Editing a minibinder against ribosome maturation factor RimM

The starting design is a 65-residue helical minibinder that lays its third helix against the C-terminal region of its target, ribosome maturation factor RimM. All structures and binding outcomes here are computed rather than measured.

Target sequence: MIDKFRVGVITKTHGIKGEVSVFPTTDDNDRFEYLEKCYIKTGNKYTEVKVSGCKYFKNTVILKFEGLDKIEDVEKYIRSEIYVDRDDALALEDGEYYLADLIGLDVYEENGNKLGKIKDYLETPVQIVYIIEQEEEGKKDIMIPDVPEFIKDINLEENKMTVKLLKGMI

Starting design: GKSRKERLREVGEFAEEIMDEVYPDRKGRLNRKEEKEIKEALKKRFPGNYKLYFYYFFLYFALFQ

Computed backbone of the complex, before any changes:
Amino acid sequence: MIDKFRVGVITKTHGIKGEVSVFPTTDDNDRFEYLEKCYIKTGNKYTEVKVSGCKYFKNTVILKFEGLDKIEDVEKYIRSEIYVDRDDALALEDGEYYLADLIGLDVYEENGNKLGKIKDYLETPVQIVYIIEQEEEGKKDIMIPDVPEFIKDINLEENKMTVKLLKGMI
Amino acid sequence: GKSRKERLREVGEFAEEIMDEVYPDRKGRLNRKEEKEIKEALKKRFPGNYKLYFYYFFLYFALFQ
Repeated sequence: MIDKFRVGVITKTHGIKGEVSVFPTTDDNDRFEYLEKCYIKTGNKYTEVKVSGCKYFKNTVILKFEGLDKIEDVEKYIRSEIYVDRDDALALEDGEYYLADLIGLDVYEENGNKLGKIKDYLETPVQIVYIIEQEEEGKKDIMIPDVPEFIKDINLEENKMTVKLLKGMI
Repeated sequence: GKSRKERLREVGEFAEEIMDEVYPDRKGRLNRKEEKEIKEALKKRFPGNYKLYFYYFFLYFALFQ
């Protein structure tokens, strides 16, 4: 069973030191600079390679692979698709937010009810936990872990975070 | 229903065990795969209410670590 997801296609060599141009087949939000490894598919074979460099050039992603240092090392991969493991695909979908930029976001439930604002965050050994100051005076702060089960959307343009609450959280 | 303190105590009985199973090295924050594995482990232990215990799992480490 292949548990891999396509993220791009190698279109040509870039330079003479083993870099390749990659046309992304993912969303514009995916962050290739976070990749540590990927798989190059040739026919039915997947070849694991470590990613040692990433840069953006014009409208393409330029990747460098550890150990592939010359044009002849990568010419055979032109038109080959690049895949990642499911976990790496999930990590690529994570947008990078500077946590301090999230302070003061308006927080809403999925139904549109406004809960309050992001007051602060805790960096715990396991995950970030947001602290929400509720609109109503006298109400206790709400702690919500930064996981997709509870954090449904973050929209910096609208200054808005959407969360899902369960009975028993407050 | 059970109180927040009771739920924290209940999840605390298993929180360290689950972390040892899923992420024994504990180097940095959980990734999405590890979060899913924790959720599955909690589903086995609290099948009727695992989402709430998933929430309290993270609160346990925020409050007691």

On the binder's third helix, Phe54, Tyr55 and Phe58 cover a largely nonpolar patch around target Pro145, Val147 and Phe150, while Tyr55 and Tyr56 hydrogen-bond to the target backbone. The binder loop carrying Arg29 and Leu30 lies along target Val126 and Gln127, and binder Lys39 and Lys51 form salt bridges with target Glu149. Each mutant is made from, and compared with, the best design so far, called the parent sequence.

Lys51Asp + Gln65Glu ranks about level with the parent sequence. Asp51 gives up the salt bridge to target Glu149 and only grazes Phe150 and Leu166, while Glu65, at the binder's tail, stays against target Pro125. The pose shifts, and the pair is not kept.

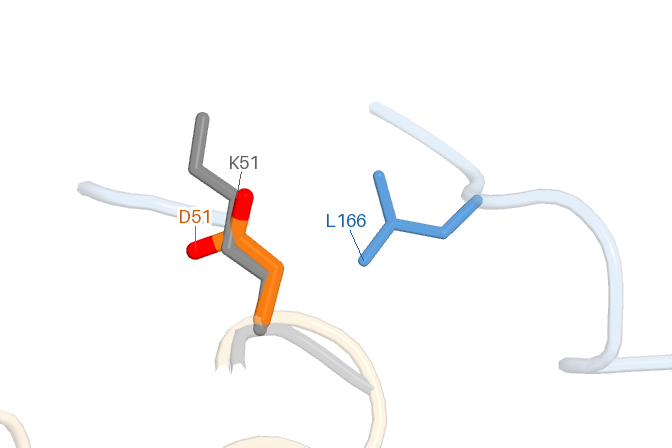
Lys51Asp near target Leu166, with the old side chain in gray, the new one in orange and target residues in blue. Only one of the repeated predictions is pictured each time, with dashes for its possible hydrogen bonds; the description keeps to bonds found in a majority of the models.

Phe61Gly ranks worse. The ring, late in the third helix, rests on target Val126, whereas glycine merely brushes Thr124 and Pro125. Binder Tyr56 also loses its hydrogen bond to target Gly168. Lost packing and a more flexible helix could both contribute.

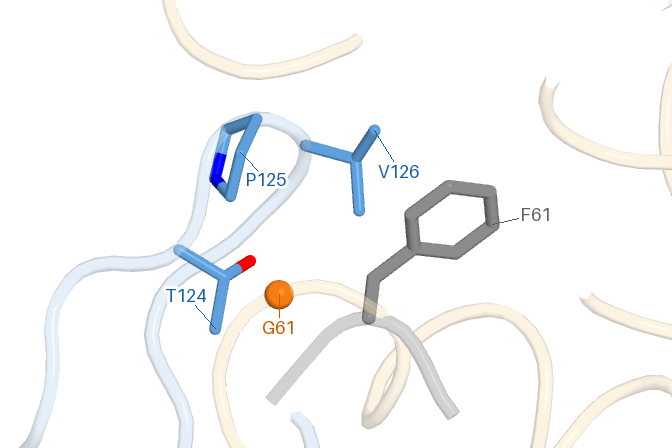
Phe61Gly with target Thr124, Pro125 and Val126.

For Phe54Met, the predicted effect is negative. Methionine still reaches target Glu149 and Phe150 but lets go of Val147, as does binder Glu35. Binder Arg29 gains polar contacts, but these apparently cannot make up for the coverage a broad ring provides.

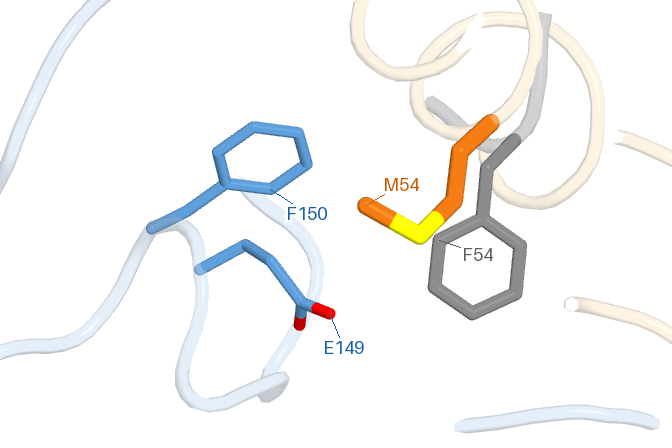
Phe54Met beside target Glu149 and Phe150.

Ala62Trp gives a predicted loss. Alanine, on the third helix, only skims the target, while tryptophan presses against its Leu122, Thr124 and Met143. Binder Met19 comes away from target Val126, however, so the added bulk may disturb the neighboring fit.

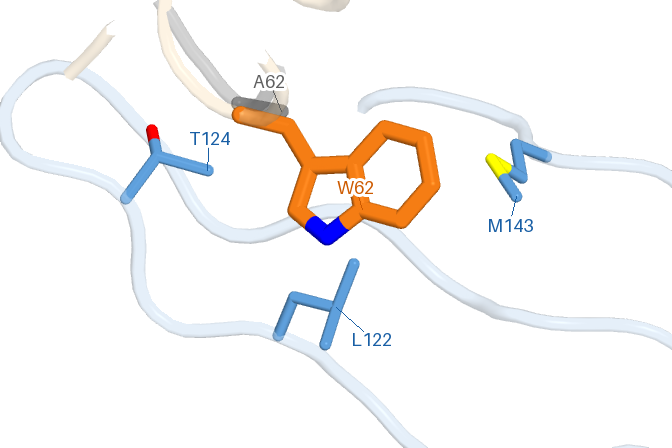
Ala62Trp with target Leu122, Thr124 and Met143.

Leu63Phe leaves the ranking essentially unchanged and is not kept. The pose shifts, but either side chain lies against target Met143, suggesting that this end of the third helix tolerates a ring without profiting from it.

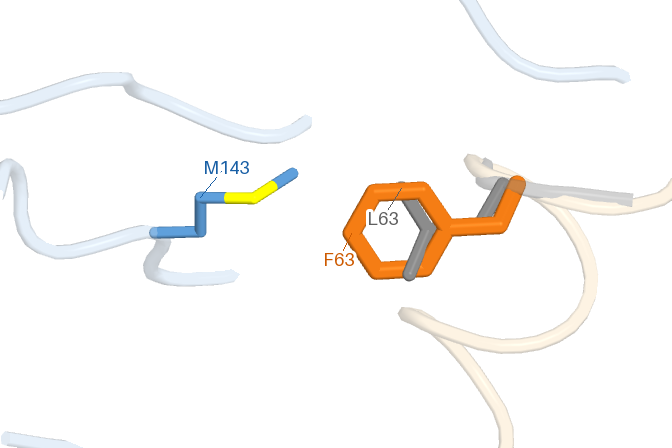
Leu63Phe next to target Met143.

Phe58Leu ranks worse. In the middle of the interface, leucine retains target Gln127, Pro145 and Val147 but no longer reaches Val126. The ring is probably useful because it spans both of these target loops.

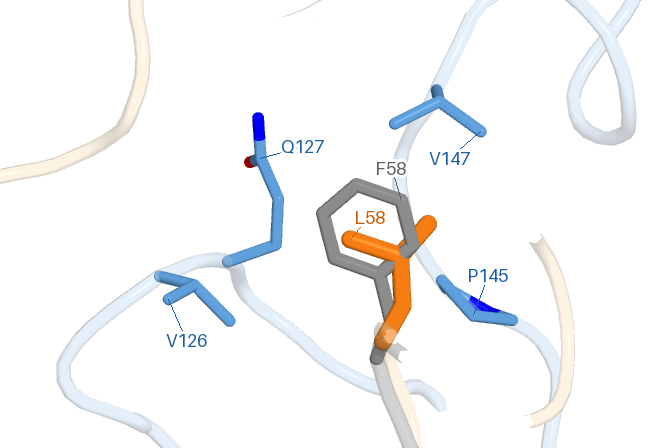
Phe58Leu among target Val126, Gln127, Pro145 and Val147.

Phe58Ile is also a predicted loss. Isoleucine holds target Val126 and drops Gln127, and the backbone of binder Leu30 loses its hydrogen bonds to both. Neither aliphatic replacement reproduces the ring's reach, so hydrophobicity alone seems insufficient.

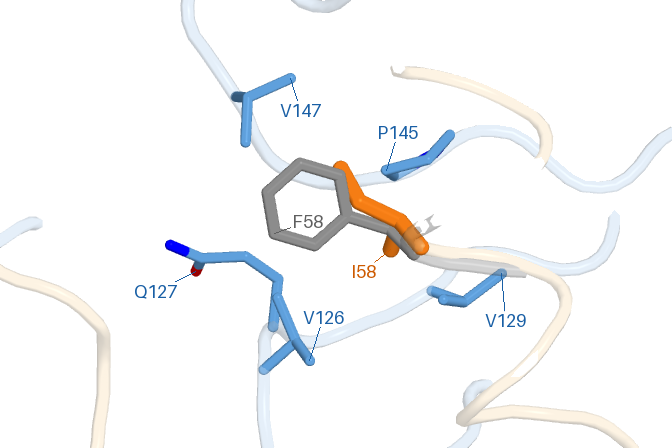
Phe58Ile among target Val126, Gln127, Val129, Pro145 and Val147.

Arg32Ala + Phe61Leu ranks far worse. Trimming Arg32, on the second helix, removes its packing against target Pro148, while Leu61 keeps target Val126 and adds Gln127. The pose shifts, and binder Leu30 loses its packing and backbone hydrogen bond with Val126. That loop disruption may be the cost, but it cannot be assigned to either edit.

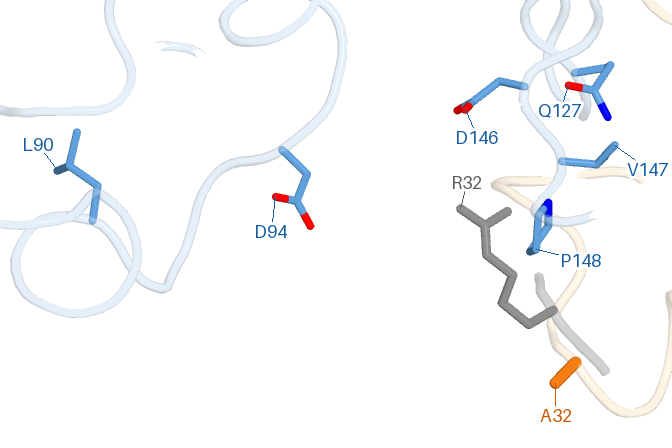
Arg32Ala with target residues including Gln127, Asp146, Val147 and Pro148.

Lys39Met ranks better and becomes the parent sequence. This second-helix position trades a salt bridge with target Glu149 for packing against the same residue. Binder Lys51 already pairs with that glutamate, so another charge may be worth less than a nonpolar chain lying alongside it.

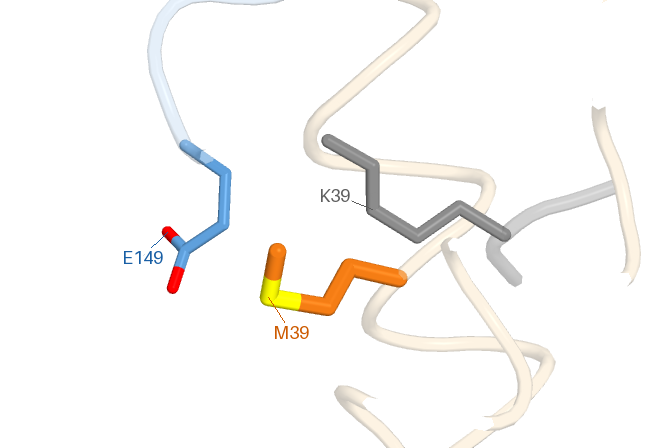
Lys39Met beside target Glu149.

The predicted effect of Leu30Val + Leu59Ile is positive, and both edits join Met39 in the parent sequence. Val30 preserves the loop's packing on target Val126 and its backbone hydrogen bonds to Val126 and Gln127. On the third helix, Ile59 keeps target Pro145 and adds Met143. That packing may help, but Leu59 also reaches Met143 in several mutants that bring no gain, and neither edit is tested alone.

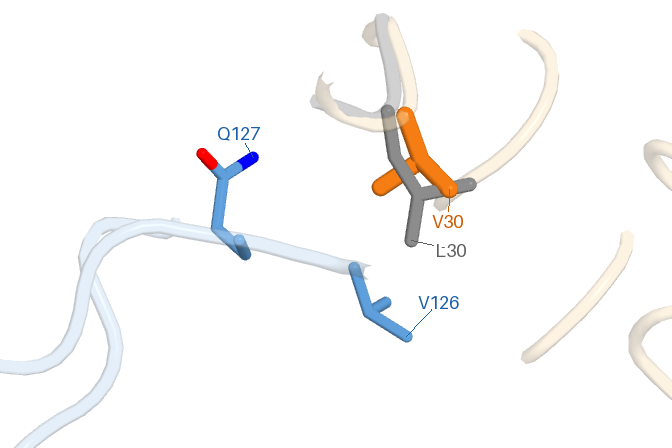
Leu30Val with target Val126 and Gln127.

Leu8Ile + Lys51Leu is predicted to be neutral and is not carried forward. Position 8, on the first helix, has no stable target contact either way. Leu51 replaces the salt bridge with packing across target Glu149, Phe150 and Leu166, while binder Arg32 takes up a salt bridge to Glu149, which may compensate.

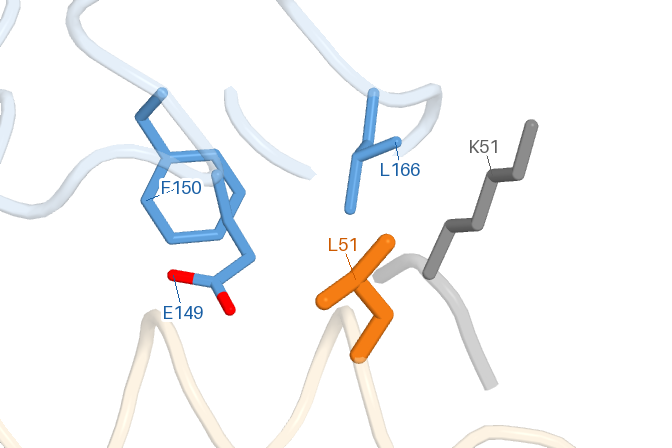
Lys51Leu with target Glu149, Phe150 and Leu166.

Glu34Arg + Tyr56Arg produces a large predicted loss. In the parent sequence, Glu34 on the second helix makes no lasting target contact, and Tyr56 hydrogen-bonds to the backbone of target Gly168. The mutant cannot be placed reliably, so there are no new contacts to interpret.

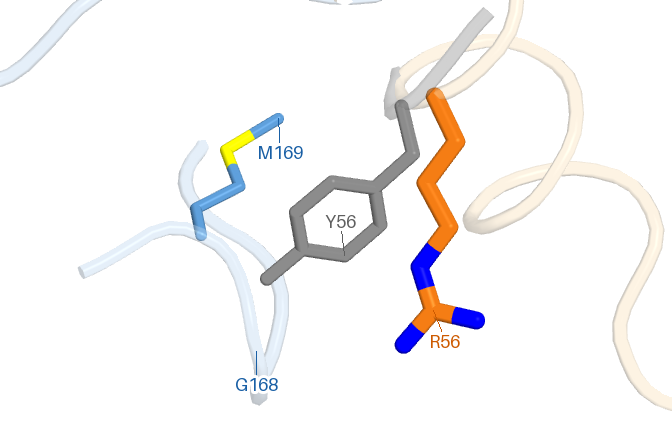
Tyr56Arg with target Gly168 and Met169.

Glu35Ser ranks worse. From the second helix, glutamate hydrogen-bonds to target Gln127 and leans on Val147. Serine seems too short for either job, keeping only a glancing contact with Val147, and binder Arg32 comes off target Pro148.

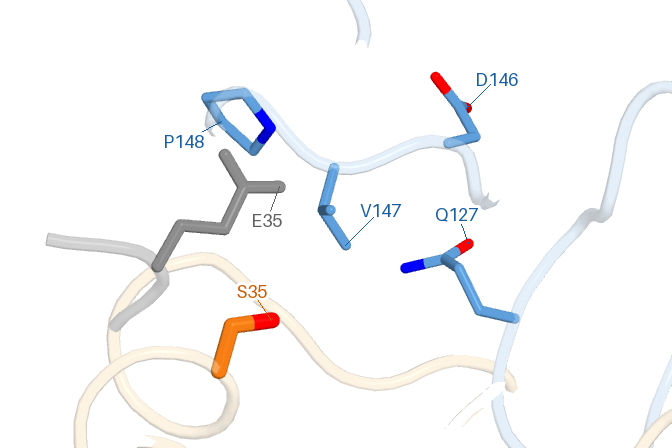
Glu35Ser with target Gln127, Asp146, Val147 and Pro148.

Glu34Arg alone has a negative predicted effect. Neither side chain engages the target steadily. Elsewhere, binder Asn31 meets target Asn29 and binder Met19 leaves target Val126, but the contacts do not clearly explain the loss. Reversing a charge in an already basic stretch of the binder may be unfavorable.

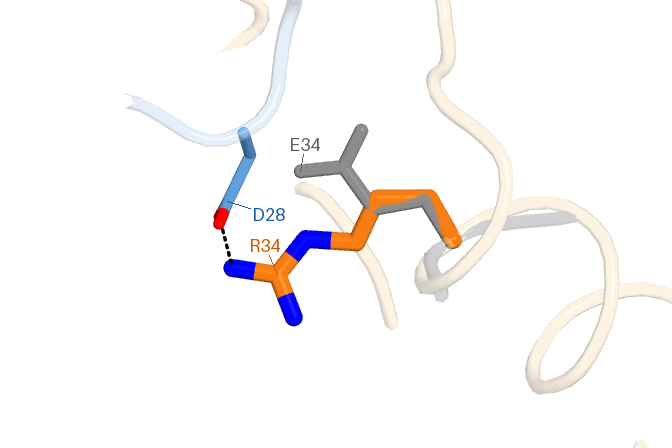
Glu34Arg near target Asp28.

With Glu35Val, the predicted loss is large. Valine retains the packing on target Val147 but cannot hydrogen-bond to Gln127. The pose shifts, and binder Arg32 again leaves target Pro148. Together with serine, this points to the hydrogen bond as important, and valine's poor fit in helices may add to the penalty.

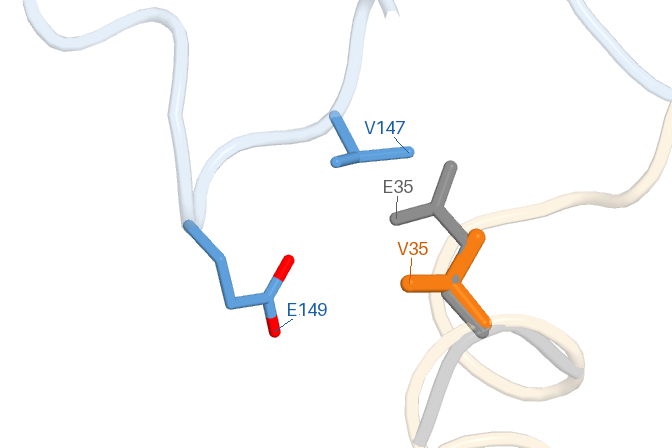
Glu35Val with target Val147 and Glu149.

Glu34Arg + Lys51Leu ranks far worse. The binder adopts a different pose, in which Arg34 forms a salt bridge with target Glu93 and position 51, previously paired with target Glu149, has no stable partner. Leu51 is tolerated alongside Ile8, so its effect may depend on the accompanying edit.

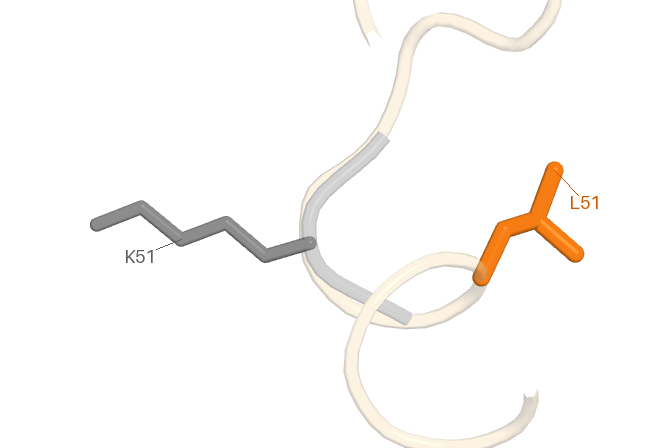
Lys51Leu, with no target residue close enough to be drawn.

For Tyr56Arg + Ala62Met, the predicted effect is strongly negative. The edits remove the tyrosine that bonds to target Gly168 and enlarge the alanine facing target Leu122 and Met143, and no trustworthy pose emerges. Both mutants containing Arg56 end this way, which casts suspicion on it without isolating it.

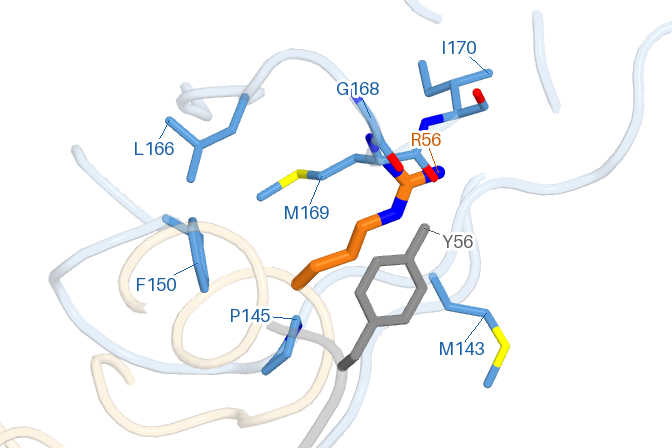
Tyr56Arg laid onto the parent sequence's pose, with target residues including Met143, Phe150, Gly168 and Met169.

The best design overall carries Leu30Val + Lys39Met + Leu59Ile. It ranks better than the starting design, and its interface is predicted with confidence.

Final design: GKSRKERLREVGEFAEEIMDEVYPDRKGRVNRKEEKEIMEALKKRFPGNYKLYFYYFFIYFALFQ

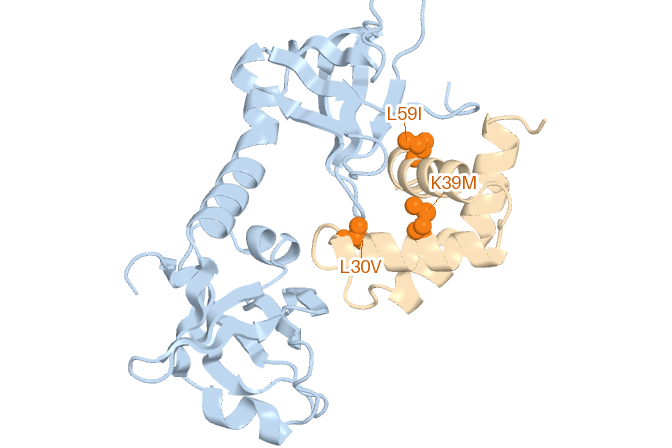
The final complex, with the target in pale blue, the binder in pale orange and the side chains changed from the start as orange spheres.

Against RimM, the predictions favor an aromatic helix face over the target's Val126, Pro145, Val147 and Phe150. On the binder, that means phenylalanine at 54, 58 and 61, with Tyr55 (never varied) and Tyr56 bonding to the target backbone. Around this core, they favor a loop backbone at 30 paired with target Val126, a glutamate at 35 that reaches target Gln127, and methionine at 39 against target Glu149. Valine at 30 and isoleucine at 59 are favored as a pair, while binder positions 51 and 63 allow some variation.

The predictions disfavor shrinking the phenylalanines, putting tryptophan at 62, shortening Glu35 and reversing the charge at 34. On the less direct evidence of paired edits, they also argue for leaving binder Arg32 and Tyr56 in place.